The binder covered a largely helical surface of a GGDEF domain-containing protein from Clostridium perfringens, where aromatic and aliphatic side chains lay among polar ones beside a short loop.

Target sequence: MLFYLKKARDSKLDSLKDGLCNIYNRRFLDSYINNLKEKDLPISFLMIDVDYFKLYNDNYGHQAGDFILKSIASVLEKNSRKEDIVARYGGEEFCVLLKGASKYSSINYAKRIKENLDNLNIKHKYSKTSDHVTFSIGIYTTYTKNDLKNAIKFSDKALYISKTRGRNTYTYLEDNSSDSSN

Starting binder sequence: NEEKMRTIGIFLEILGGLAQSAYKRLMEDKELSKEEKVETAKFYVKLMIQVLKYIQSLIEEIEKQ

Predicted structure:
Amino acid sequence: MLFYLKKARDSKLDSLKDGLCNIYNRRFLDSYINNLKEKDLPISFLMIDVDYFKLYNDNYGHQAGDFILKSIASVLEKNSRKEDIVARYGGEEFCVLLKGASKYSSINYAKRIKENLDNLNIKHKYSKTSDHVTFSIGIYTTYTKNDLKNAIKFSDKALYISKTRGRNTYTYLEDNSSDSSN
Amino acid sequence: NEEKMRTIGIFLEILGGLAQSAYKRLMEDKELSKEEKVETAKFYVKLMIQVLKYIQSLIEEIEKQ
Repeated sequence: MLFYLKKARDSKLDSLKDGLCNIYNRRFLDSYINNLKEKDLPISFLMIDVDYFKLYNDNYGHQAGDFILKSIASVLEKNSRKEDIVARYGGEEFCVLLKGASKYSSINYAKRIKENLDNLNIKHKYSKTSDHVTFSIGIYTTYTKNDLKNAIKFSDKALYISKTRGRNTYTYLEDNSSDSSN
Repeated sequence: NEEKMRTIGIFLEILGGLAQSAYKRLMEDKELSKEEKVETAKFYVKLMIQVLKYIQSLIEEIEKQ
């Protein structure tokens, strides 16, 4: 009896976590977003993508690439609170939800994780932006429940802007059409 | 085995970089509290252990040839 209950619990935990990085997966993230309440606002969304990761894998091998992903997951978790969500969104993409965090807090988080990754100083001879592994970040803060459905899209748009600005940077996307670009 | 030896070399380079960065953060950063130094040490050691496990696994694979 107890063996079956443990096995069912372990199977459920595996369905919530990424197998390589042991952080939440995209399915959990989507469910979590759907269950957010007004009391959880504001929430800042960070979409993160590893710069030139295909080139890294092509030249250093997939095992070294796997270590890069695990290292980034560790950097994100180290800088996150227990109420925050760190998830693997895609092959080389991560998403972080900072619960109760406004613009200022989210930008400080982005600066910290960028500095922490830079401090690891993992060499990337084939990167076109640096001599070490970097990532690009898109940030969006939602203050209303109505905007939650589009927050991922807006953070992804901000990420795209970071990539077009030369990678290895962050972009905060403003709600209004005021000066949100650089 | 030649490919595996190359991969070991890559991980040794990563390990050396992590060790150097840990030294810099723990010994040269005057802004860290004692509690922050302990947490930083734990973080770097955790990553270095992962690297060593990759190397150990590759050596074991070579020995089976």

All structures and binding outcomes described here were computed, and none was measured in an experiment.

Two binder helices met around target F67. Helix 1 approached it with F11, I14 and L18, and helix 2 with Q50, V51 and Y54. Each trial made its swaps on the baseline, the best design up to that point.

## Trial 1: R25M + L47I

With R25M + L47I, the complex was predicted to form about as readily as before. On helix 1, M25 rested against target N119, which arginine had only grazed. On helix 2, I47 kept target L120 but traded S71 for F67. These modest exchanges apparently offered no net gain, and the baseline stayed.

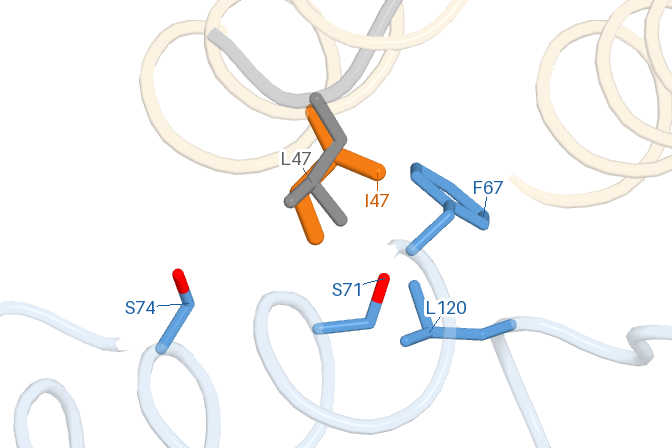
L47I near target F67, S71, S74 and L120, with the old side chain gray, the new one orange and target residues blue. Each close-up shows one of several predicted models, with close polar atoms joined by dashes; the text follows the consensus of the predictions, so the two can differ.

## Trial 2: F11D + Y44F

Applied to the baseline, F11D + Y44F strongly disfavored predicted binding and was dropped. Binder F11 had nestled against target Q63, A64 and F67, while binder Y44 had hydrogen-bonded to the backbone of target N119. The variant could not be placed reliably. A charge in a nonpolar patch and the loss of tyrosine's hydroxyl were both plausible causes.

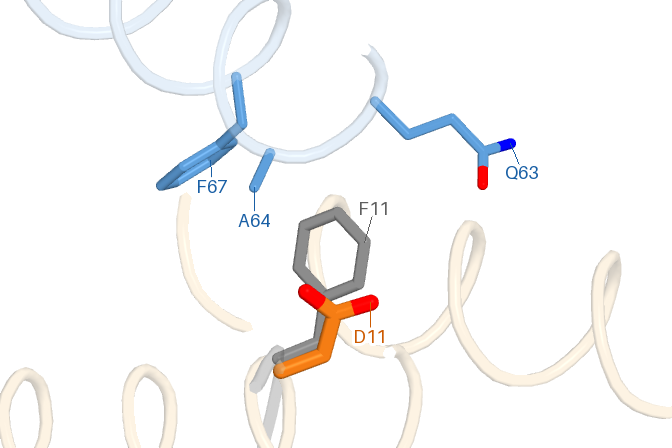
F11D, laid onto the earlier design's pose, beside target Q63, A64 and F67.

## Trial 3: Q50H + L58F

Once Q50H + L58F was introduced, the modelled interaction weakened. On helix 2, H50 met target F67 as glutamine had, and the larger F58 leaned on target Q63, which leucine had scarcely reached. These contacts did not explain the decline. Neither swap was kept.

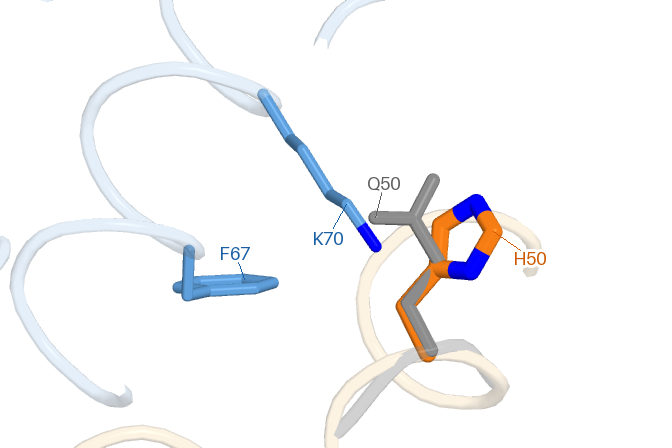
Q50H beside target F67 and K70.

## Trial 4: E13D + I14V

After E13D + I14V, the complex was expected to form far less readily, so the baseline stood. On helix 1, I14 had lain against target F67 and I122, while E13 had just brushed target K123. No dependable arrangement emerged for the variant. Both swaps shortened a side chain, and lost nonpolar reach at position 14 seemed the likelier cause, though it was not tested alone.

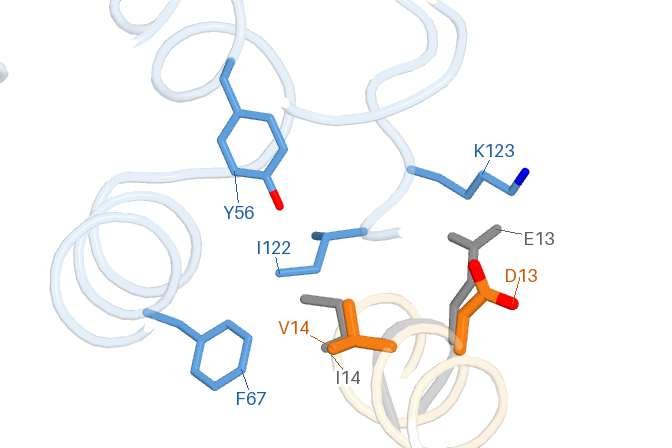
I14V and E13D with target Y56, F67, I122 and K123.

## Trial 5: L18I + Y44L

On the baseline, L18I + Y44L was roughly neutral for predicted binding and was not adopted. Binder I18 kept target F67 but let go of L120, and binder L44 lost the hydrogen bond to target N119. Binder Q50 and Y54 also lost contacts. New polar links may have compensated: binder G17 and Q20 hydrogen-bonded to target N121, and binder R25 formed a salt bridge with target E115.

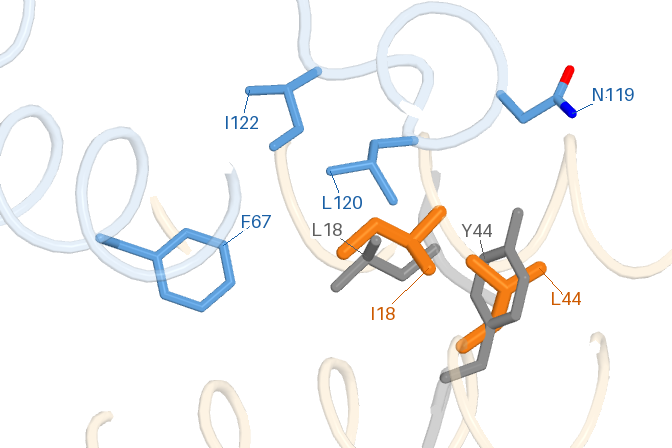
L18I and Y44L with target F67, N119, L120 and I122.

## Trial 6: R6K + I10V

With R6K + I10V in place, the computed interaction strengthened. Early in helix 1, K6 gave up arginine's hydrogen bond to the backbone of target N59, while the smaller V10 still sat against target Y60. That bond was apparently dispensable, but the contacts left the gain unexplained. Both swaps entered the baseline.

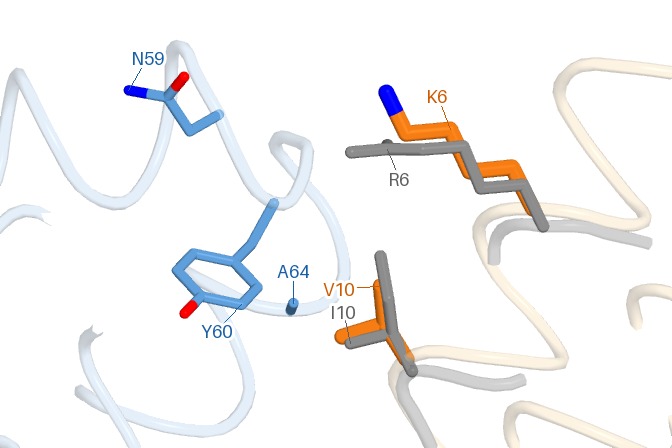
I10V and R6K near target N59, Y60 and A64.

## Trial 7: F11I + L47K

When the binder underwent F11I + L47K, its complex was predicted to form far less readily. Binder I11 retained target F67 but no longer covered Q63 and A64. Binder K47 stayed against target L120 and exchanged contact with S71 for a hydrogen bond to S74, while binder F43 lost target S74 and V75. The missing ring, a charge among nonpolar neighbours, or both may have been responsible. The pair was discarded.

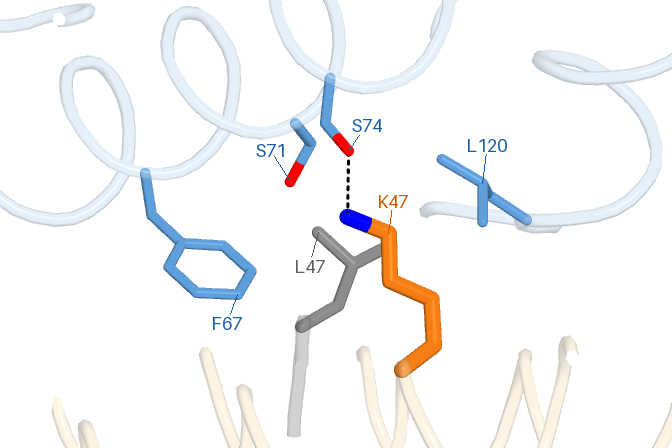
L47K among target F67, S71, S74 and L120.

## Trial 8: F11L + K46R

Made on the baseline, F11L + K46R heavily disfavored modelled binding and was set aside. Binder L11 only skimmed target A64 and F67, suggesting that leucine could not replace the broad face of a ring. On helix 2, R46 lost lysine's faint contact with target S74, and Y54 lost its hydrogen bond to target K70.

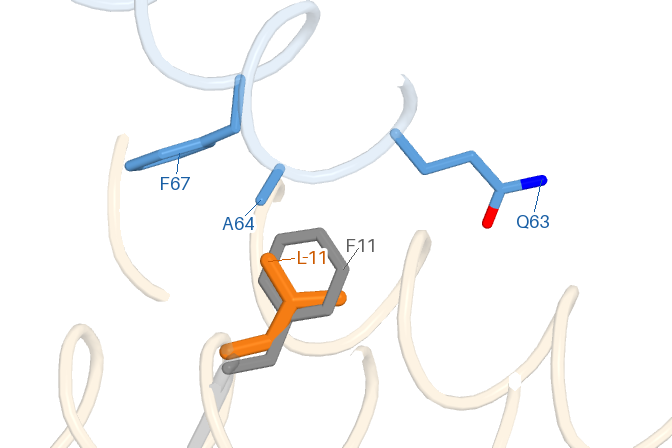
F11L beside target Q63, A64 and F67.

## Trial 9: F43L + K46E

Once F43L + K46E was introduced, the predicted interaction weakened sharply. On helix 2, F43 had spanned target S74, V75 and K78, whereas leucine held only S74. Binder E46 came near target K78 without forming a salt bridge, and binder Y54 lost target F67 and K70. Reduced coverage probably contributed, although the charge reversal could have too. The baseline was unchanged.

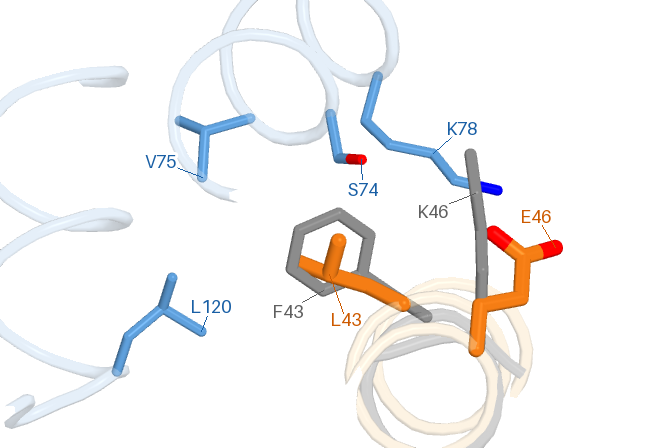
F43L and K46E with target S74, V75, K78 and L120.

## Trial 10: F43Y + L58W

With F43Y + L58W, the complex was computed to form far less readily, and neither swap survived. Binder Y43 lay against target K78 and L120, leaving S74 and V75, while binder W58 pressed on target Q63. Binder L18, Y44 and L47 all lost contacts. The added hydroxyl or the bulky tryptophan may have disturbed how the helices sat.

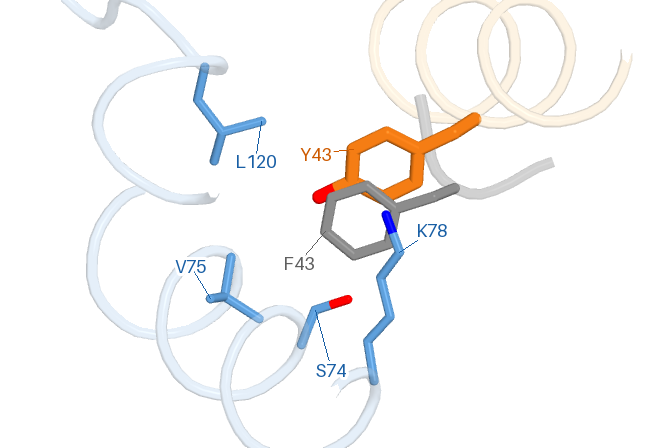
F43Y near target S74, V75, K78 and L120.

## Trial 11: F43A + L47A

Applied to the baseline, F43A + L47A greatly disfavored predicted binding and was rejected. Neither alanine kept a stable hold on the target, so the surface these positions had covered, including target S71, S74 and V75, lost those partners. Methyl groups were presumably too short to bridge the gap from helix 2.

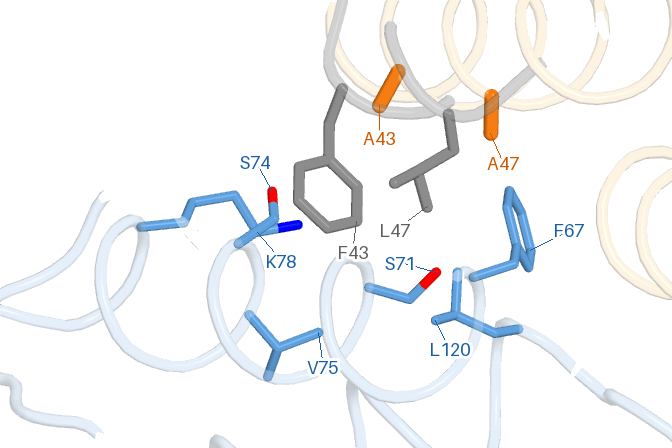
F43A and L47A with target F67, S71, S74, V75, K78 and L120.

## Trial 12: G17Q + L58N

After G17Q + L58N, the modelled interaction strengthened. On helix 1, glycine had hardly reached target L120, but Q17 lay along target K123 and hydrogen-bonded to its backbone. On helix 2, N58 turned a glancing contact with target Q63 into a hydrogen bond. Binder T7, L18 and S21 gained contacts as well. Amides, which both donate and accept hydrogen bonds, seemed to suit these polar edges, though neither swap could be credited alone. Both joined the baseline.

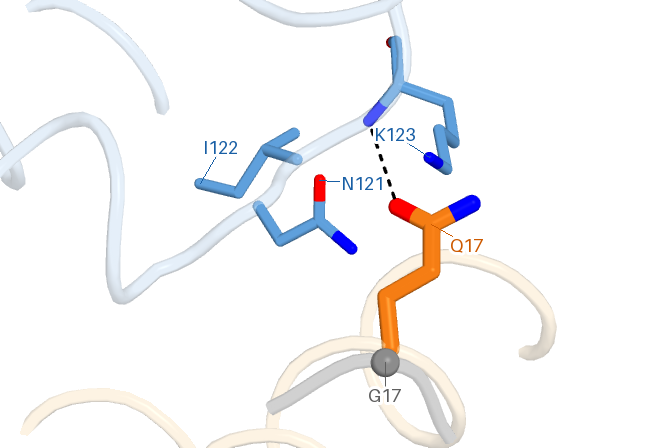
G17Q beside target N121, I122 and K123.

## Trial 13: Q17W + K46P

When the binder took on Q17W + K46P, its complex was expected to form less readily. Binder W17 still touched target K123 but lost the backbone hydrogen bond. Binder P46 made no lasting target contact, and proline, lacking a backbone amide hydrogen, may have strained helix 2. The baseline held.

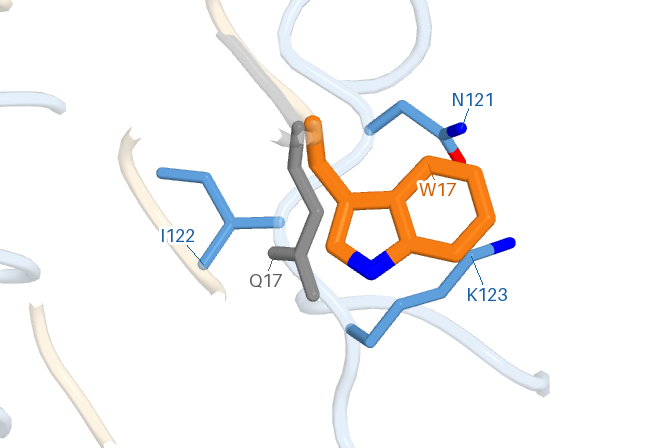
Q17W beside target N121, I122 and K123.

## Trial 14: K46L + V51I

On the baseline, K46L + V51I was about neutral for computed binding. Binder L46 remained at the fringe of target S74, and binder I51 met target F67 as valine had. The extra carbon seemed to fit, but even new contacts from binder I14 and L47 brought no clear benefit. The pair was not carried forward.

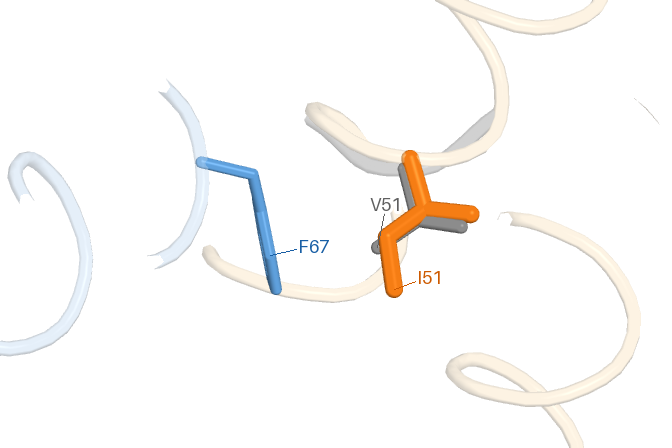
V51I beside target F67.

## Trial 15: F11L + Y44W

Once F11L + Y44W was introduced, the predicted interaction weakened, and the baseline remained. Binder L11 again made only glancing contact, here with target Q63 and A64. Binder W44 covered target N119 and L120 without tyrosine's hydrogen bond. The repeated decline with F11L pointed to the missing ring, though a second swap accompanied it each time.

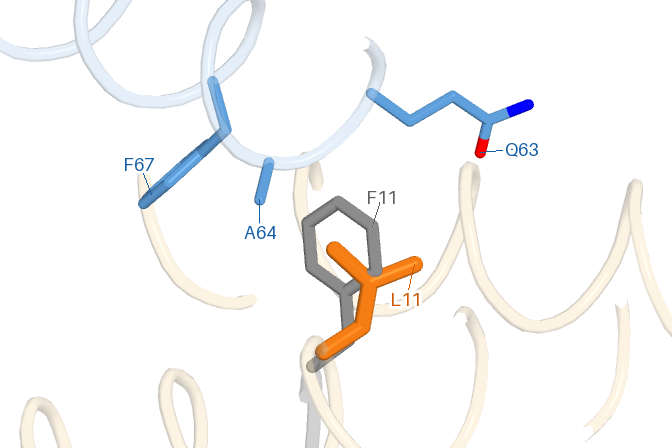
F11L with target Q63, A64 and F67.

## The final design and what the target wants

The best design carried R6K + I10V + G17Q + L58N. It was predicted to bind better than the start, with a confidently modelled interface.

Final binder sequence: NEEKMKTIGVFLEILGQLAQSAYKRLMEDKELSKEEKVETAKFYVKLMIQVLKYIQSNIEEIEKQ

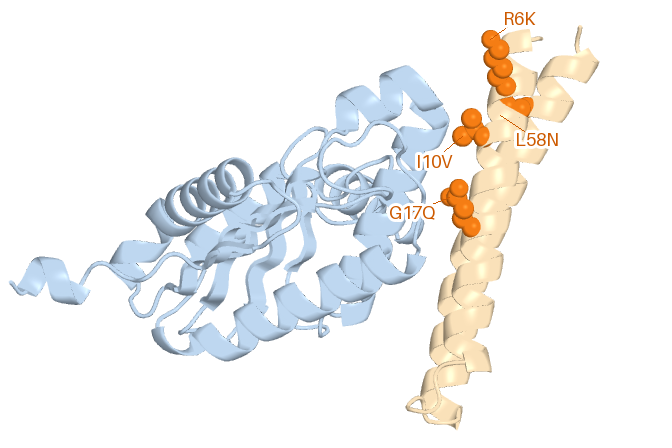
The whole final complex, with the target pale blue, the binder pale orange and side chains that differ from the start as orange spheres.

The predictions favored a nonpolar core over target F67 and L120 and their neighbours: phenylalanine at binder positions 11 and 43, supported by sizeable aliphatic side chains at 14, 18 and 47. Isoleucine was tolerated at 18, 47 and 51. Around that core, they favored a design with hydrogen bonds from binder Q17 and S21 to the backbone of target N119, L120 and K123, and from binder Y54 and N58 to target K70 and Q63. Binder K6 and V10 were also preferred as a pair, for unclear reasons.

Because swaps always came in pairs, the lessons for single positions remained inferences. The predictions argued against replacing either phenylalanine, even with another hydrophobic residue, and against shortening binder I14 or L47, placing charge at 11 or 47, or putting proline within helix 2.